# Interface mutations in a minibinder against a streptococcal putative plasmid recombination enzyme

The starting design was a 63-residue minibinder that laid one strand and one helix against a putative plasmid recombination enzyme from Streptococcus. The target sequence may represent a single domain of that protein.

Target: MSYVVARRAKYKSGQLTAIYNHNERIFKNHSNKEIDVEKSHLNYELTNRDQAQNYHKQIKEHINENRLSTRGVRKDAILCNEWIITSDKTFFNSLDEKQTREFFETAKDYFAEKYGDANIAYARVHLDESTPHMHLGIVPMKNGK

Starting design: RLVTLEVDPDGDIVVRVDFDGARVDEALRDLRRAVRIVEDAELRAGPRARARLIRWIRRLVRQ

Predicted structure:
């Protein structure tokens, strides 16, 4: 018996740097005790993003490139929908590294088909906690989800 | 197949879909179902409905 989980979080401009620091393990002192710092090198990115770029700057530039007006984004606007995709330990223990990557890549490709490939800001797989999971960041466009 | 929908402490909708066995194709099929359920719940609930649900849950916890 296994399960899959999908959760969507919504982030405003003021949250994006903190989300970047957390997802990319920028700092070593984590309040989340499940993070094993010695395993953080196993984490990987499924997009071609510049991994050194802060999510905030990346997403603001993407929005500016795709708008008719350069006037500011509202301070309270949702700039990123983050999906967290995971399963249970039994499921992932039945997979090797290639199969685990394939699962998350196929999931990312589903979201890319659904929301637009250009709008996938990041797809960060965490293997340094108790169960593998993916943080999938999507820039909501004016007419999209 | 059991489907569970919850609202987490941050107000995010969380959907879990149970499946038998460990087949990747079934997991991906059920993931697509879970994504649709999250989207449908957010569309039907809207901002006001989510806020009311969150406030209702918080009142129960305080008691």

The binder's second strand paired with the target's N-terminal strand, with binder Val15, Val17 and Phe19 making backbone hydrogen bonds to target Ala6, Val4 and Ser2, respectively. The binder's first helix crossed a largely hydrophobic target surface that included Trp83, Phe91, Phe103 and Tyr110. Farther along this helix, binder Glu39 formed a salt bridge with target Lys114, and binder Glu42 did so with target Arg8 and Lys10.

All complexes described here were modeled, and the binding outcomes are predictions drawn from them rather than measurements. Each design was made by mutating the best binder so far, called the baseline, and was compared with it.

## The later turns of the first helix

The first design changed valine 35 to threonine and glutamate 39 to glutamine, and it was predicted to bind worse. Binder Thr35 stayed against target Trp83 and Phe111 but lost Tyr110 and Lys114. Binder Gln39 gave up the salt bridge to target Lys114 and a hydrogen bond to Tyr115. Either added polarity in an aromatic patch or the missing charge could have been responsible, and neither mutation was kept.

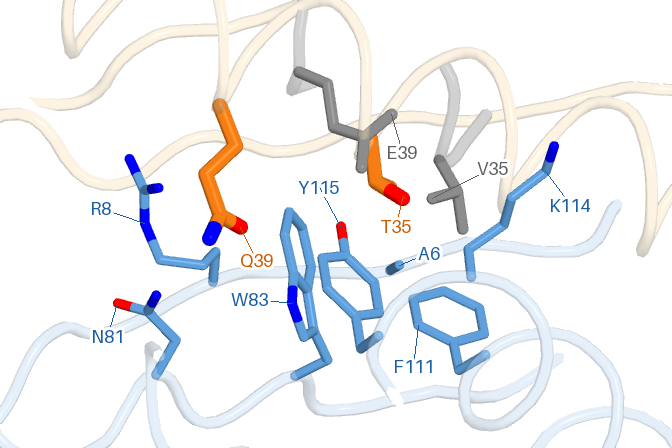
Binder valine 35 to threonine and glutamate 39 to glutamine, with old side chains in gray, new ones in orange, and target residues including Trp83, Phe111, Lys114 and Tyr115 in blue. Only one of the repeated predictions is pictured each time, with dashes for its possible hydrogen bonds; the text counts only contacts that most of the models share.

Mutating glutamate 42 to glutamine was expected to hurt greatly. Salt bridges to target Arg8 and Lys10 gave way to a hydrogen bond with Arg8 alone. Because glutamine is nearly the same size as glutamate, the loss probably reflected the missing negative charge.

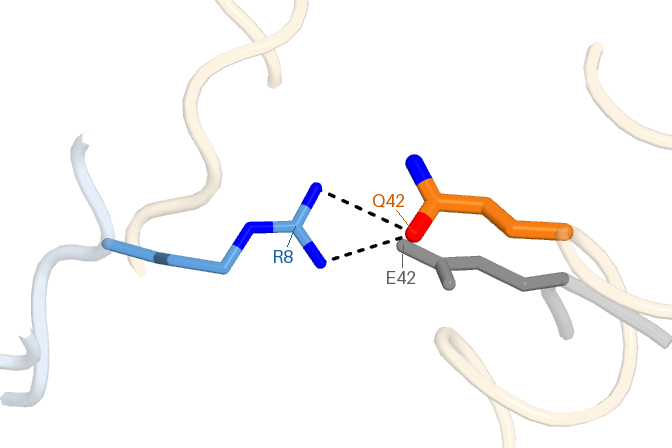
Binder glutamate 42 to glutamine beside target Arg8, with the old binder superimposed on the new pose.

## Around the target's basic strand segment

A design combining aspartate 12 to valine, in the second strand, with arginine 32 to tyrosine, in the first helix, performed about like the baseline in silico. Binder Val12 retained contact with target Arg7 but not Arg8 or Ala9, while binder Tyr32 reached target Lys114 as well as Tyr110. New backbone hydrogen bonds to target Arg8 appeared, and binder Asp8 lost its salt bridge to target Arg7. Gains and losses may have offset each other, and the baseline stood.

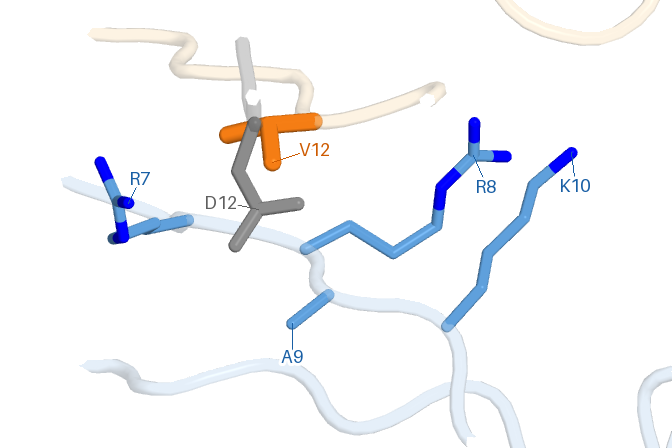
Binder aspartate 12 to valine with target Arg7, Arg8, Ala9 and Lys10.

Changing glutamate 42 to alanine gave what was expected to be a far weaker binder. The model could not place this design reliably, so its contacts could not be assessed. Alanine cannot form the salt bridges to target Arg8 and Lys10, and the result agreed with the glutamine variant in suggesting a need for charge here.

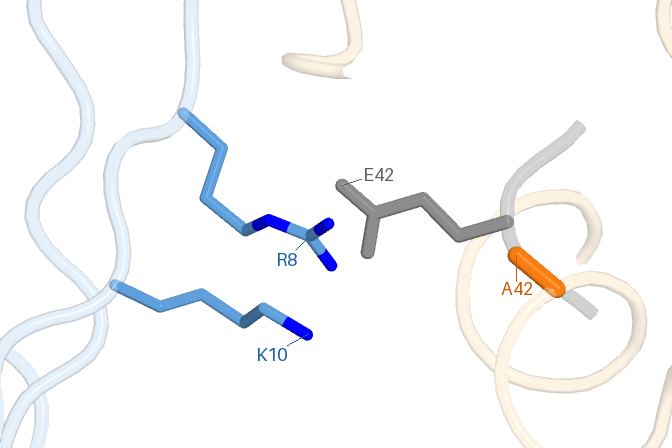
Binder glutamate 42 to alanine with target Arg8 and Lys10.

With aspartate 8 to glutamate and aspartate 12 to glutamate, the design underperformed in silico. In the binder's first strand, Glu8 lost the salt bridge to target Arg7 and found no lasting partner. Binder Glu12 touched target Ala9 but no longer Arg7 or Arg8. Both charges were preserved, so the extra length of one or both side chains seemed to fit poorly.

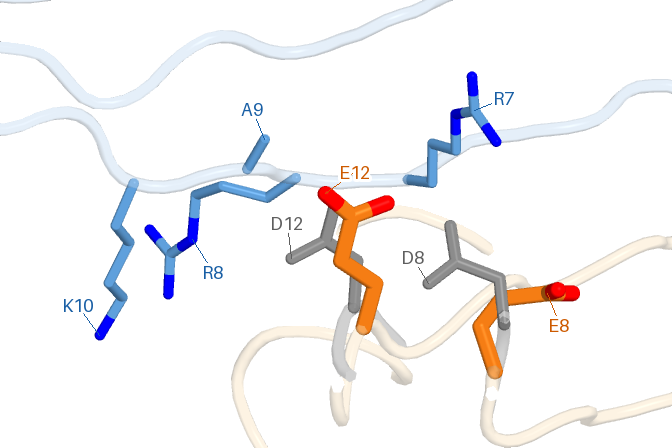
Binder aspartate 8 to glutamate and aspartate 12 to glutamate alongside target Arg7 through Lys10.

## The paired strands and the adjoining helix face

The mutation of valine 17 to isoleucine, in the second strand, was predicted to improve binding. Its backbone hydrogen bond to target Val4 was unchanged, so the contacts did not explain the gain. Isoleucine keeps the beta branching that suits a strand and adds nonpolar bulk, which may have improved local packing. This design became the baseline.

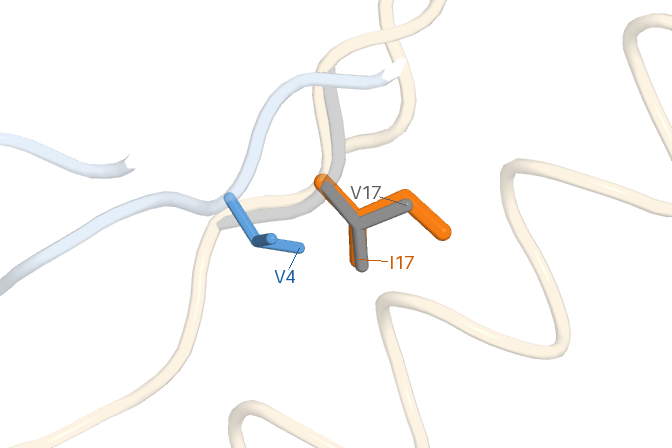
Binder valine 17 to isoleucine opposite target Val4.

Changing arginine 32 to methionine was expected to hurt. Arginine had rested against target Tyr110, and methionine additionally reached Phe111 and Lys114. Along the same helix, however, binder Ala27 lost target Phe91 and binder Leu31 lost target Ile85. The local gain may have come at the expense of the helix's overall fit.

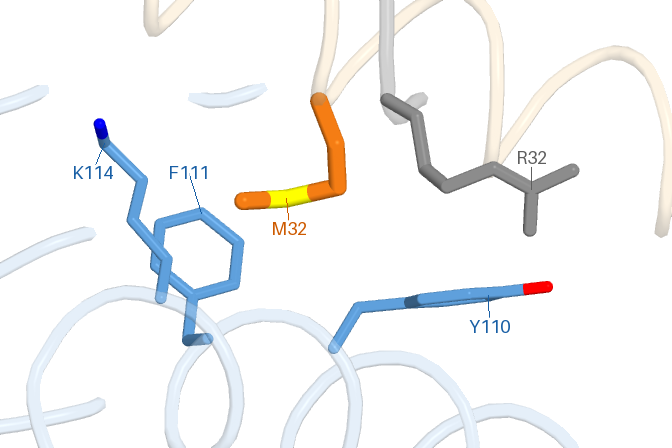
Binder arginine 32 to methionine near target Tyr110, Phe111 and Lys114.

A design carrying alanine 27 to valine was predicted to bind much worse. This helix position switched its contact from target Phe91 to Val4, and binder Leu31 came away from target Ile85 and Ala107. The larger, branched side chain probably kept the helix from seating closely, and valine also favors helices less than alanine does.

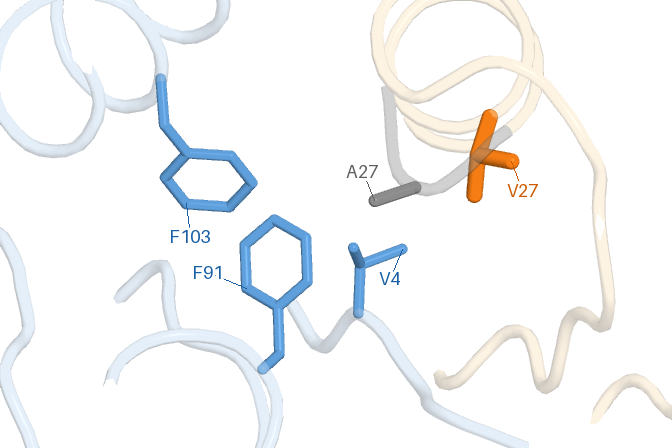
Binder alanine 27 to valine among target Val4, Phe91 and Phe103.

Together, arginine 16 to glutamate and phenylalanine 19 to tyrosine were predicted to destabilize the complex. Binder Glu16 still lay against target Tyr3 and Val5. Binder Tyr19 kept its backbone bond to target Ser2 but lost contact with Val4 and Phe91. A hydroxyl may suit that nonpolar site poorly, although the charge reversal at binder position 16 could also have contributed.

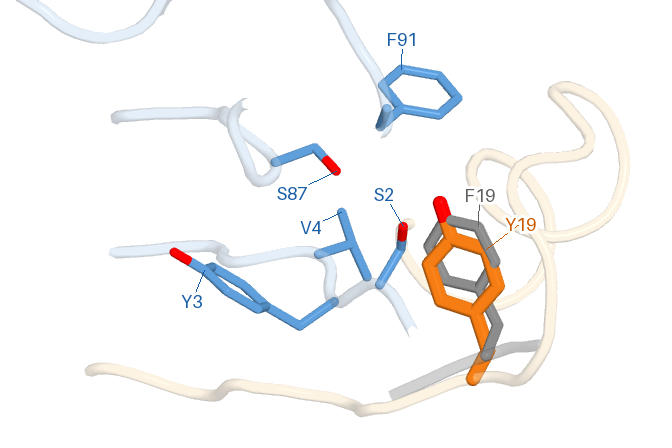
Binder phenylalanine 19 to tyrosine with target Ser2, Tyr3, Val4, Ser87 and Phe91.

Mutating isoleucine 17 to threonine yielded a design expected to be a weaker binder. The backbone bond to target Val4 persisted, while distant binder Glu39 lost contact with target Trp83. Threonine, valine and isoleucine are all beta-branched, so the preference for isoleucine suggested that hydrophobicity mattered here.

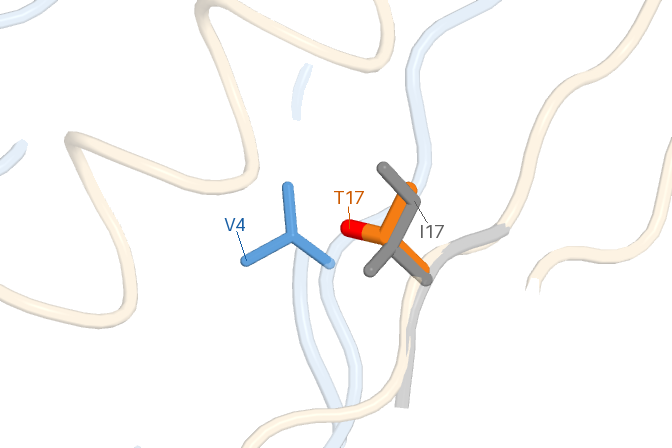
Binder isoleucine 17 to threonine opposite target Val4.

## Both ends of the interface

The design with glutamate 39 to arginine underperformed by a wide margin in silico. Arginine lay against target Tyr115 but lost the hydrogen bond to it, the salt bridge to Lys114 and the contact with Trp83. Binder Ala27 and Leu31 also lost hydrophobic contacts. A positive charge near target Lys114 was probably repelled, which may have unsettled the helix.

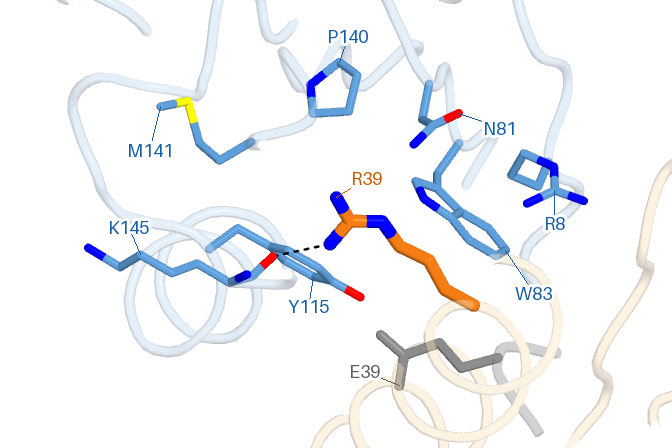
Binder glutamate 39 to arginine with target residues including Arg8, Asn81, Trp83 and Tyr115.

Pairing aspartate 12 to threonine with phenylalanine 19 to leucine, at opposite ends of the second strand, left predicted binding about the same. Binder Thr12 touched only target Arg7, without the salt bridge that aspartate made in this baseline. Binder Leu19 held on to target Ser2, Tyr3 and Val4 but did not reach Phe91. The pair was not adopted.

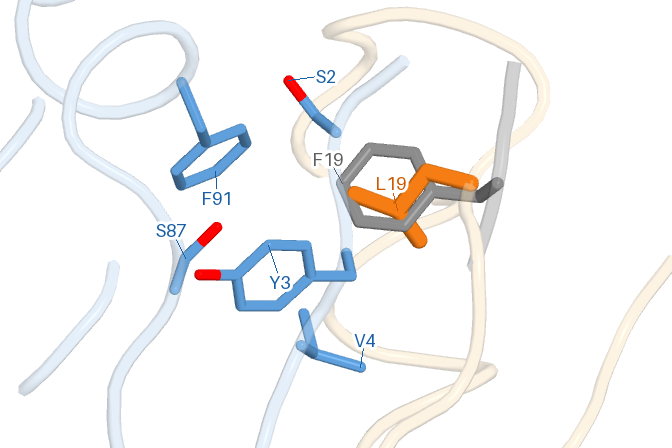
Binder phenylalanine 19 to leucine with target Ser2, Tyr3, Val4, Ser87 and Phe91.

On its own, aspartate 12 to threonine outperformed the baseline in silico. Threonine again touched only target Arg7, and the salt bridges to it from binder positions 8 and 12 disappeared. Binder Gly11 and Ile13, however, gained backbone hydrogen bonds to target Arg8, suggesting that strand-favoring threonine helped extend the pairing. Thr12 joined Ile17 in the baseline.

By comparison, Leu19 had apparently cancelled this benefit in the preceding design. Its lost contact with target Phe91 could not readily explain that, since binder Phe19 lost the same contact here.

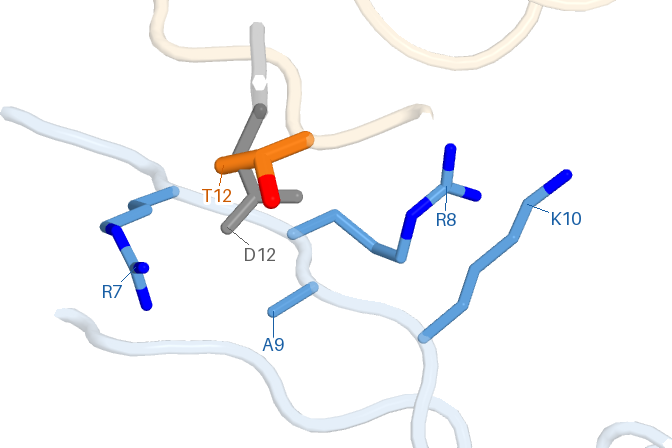
Binder aspartate 12 to threonine alongside target Arg7 through Lys10.

## The helix beside target Tyr110 and Lys114

Mutating arginine 36 to methionine was predicted to destabilize the complex severely. Both side chains only grazed target Tyr110, so direct contacts did not account for the result. Elsewhere, some earlier contacts returned, but the backbone bonds from binder Gly11 and Ile13 to target Arg8 were lost. Arginine may have supported the binder's fold or positioning indirectly.

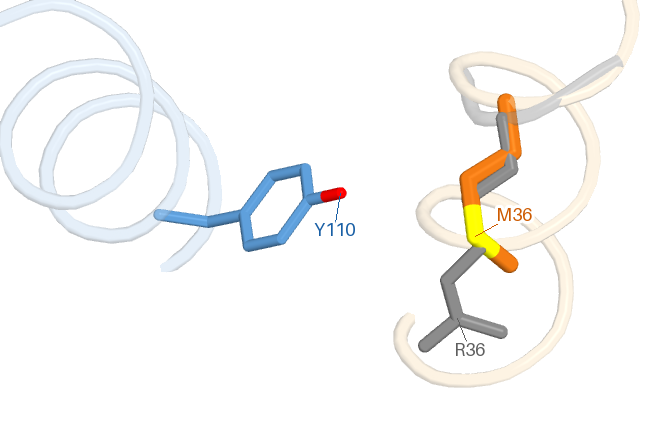
Binder arginine 36 to methionine near target Tyr110.

Shortening glutamate 39 to aspartate was expected neither to help nor to hurt. Aspartate lay less closely against target Lys114 but preserved the salt bridge to it and the hydrogen bond to target Tyr115. Considered with the glutamine and arginine designs, this suggested that the carboxylate mattered more than chain length. The baseline retained Glu39.

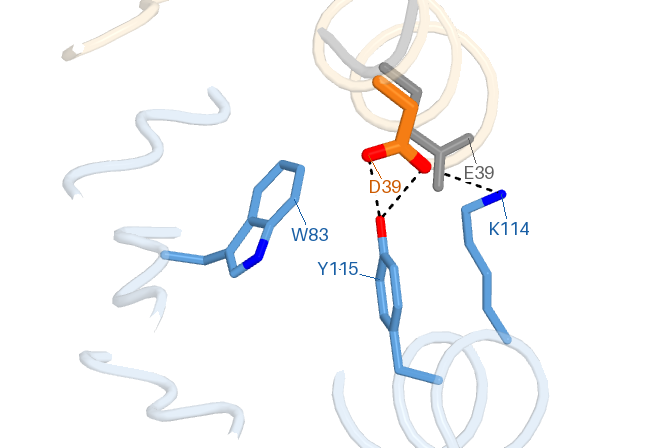
Binder glutamate 39 to aspartate with target Trp83, Lys114 and Tyr115.

## The second strand and the early helix turns

A design with valine 14 to threonine and aspartate 30 to glutamine was expected to be a stronger binder. Binder position 14 still touched target Arg7, and binder position 30 remained at the fringe of target Val4. Elsewhere, binder Val24 gained contact with target Leu95. A polar, strand-favoring residue may suit the neighboring arginine, but the local contacts offered no explanation and neither mutation was tested alone. Both were carried forward.

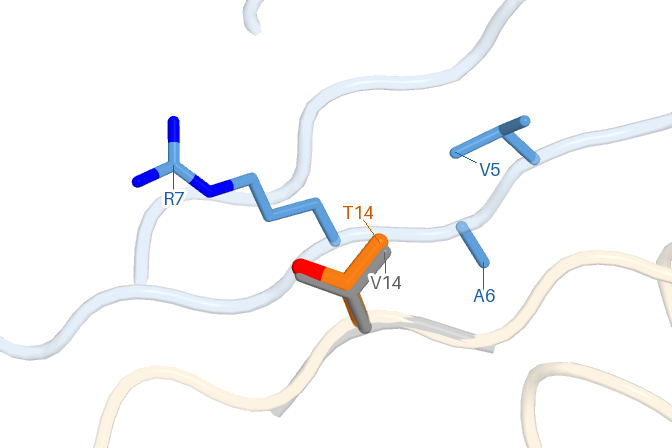
Binder valine 14 to threonine across from target Val5, Ala6 and Arg7.

With aspartate 18 to glutamate and valine 24 to methionine, the design was predicted to bind about as well as the baseline. Binder Glu18 made firmer contact with target Met1. Binder Met24 left target Phe91, kept Leu95 and extended to Gln99, Glu102 and Phe103. This wider reach, partly onto polar residues, brought no evident advantage, and the pair was not kept.

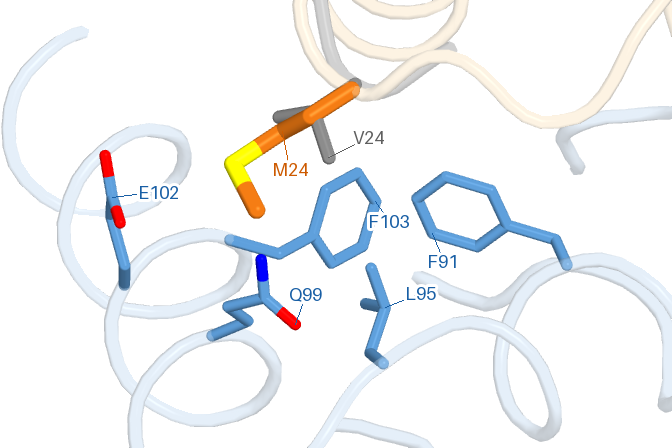
Binder valine 24 to methionine among target Phe91, Leu95, Gln99, Glu102 and Phe103.

## The whole interface

The best design combined aspartate 12 to threonine, valine 14 to threonine, valine 17 to isoleucine and aspartate 30 to glutamine. It was predicted to bind far better than the starting design, and its interface was modeled with confidence.

Final design: RLVTLEVDPDGTITVRIDFDGARVDEALRQLRRAVRIVEDAELRAGPRARARLIRWIRRLVRQ

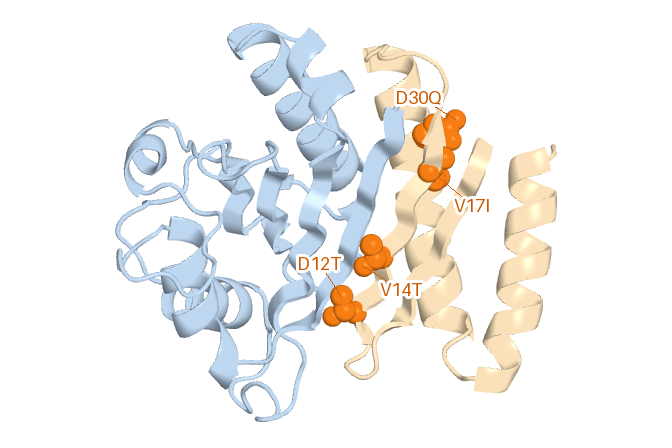
The final complex, with the target in pale blue, the binder in pale orange and side chains that differ from the start as orange spheres.

The predictions favored a binder strand paired with the target's backbone from Ser2 to Arg8. On that binder strand, they preferred threonine at position 12, hydrophobic isoleucine at 17 and phenylalanine over leucine at 19. Binder Thr14 and Gln30 were supported only as a pair. On the helix, nonpolar binder Val24, Leu28, Leu31, Val35 and Val38 covered the target's aromatic surface, with small alanine preferred at binder position 27. Acidic side chains were favored at binder position 39, where glutamate or aspartate met target Lys114 and Tyr115, and at 42, where glutamate bridged target Arg8 and Lys10.

The predictions argued against neutralizing binder Glu42, reversing the charge at 39, enlarging Ala27 to valine, making position 17 polar, or replacing Arg32 or Arg36 with methionine. Overall, they favored extended strand pairing, a closely seated helix and matched charges along that helix over simply adding side-chain contacts.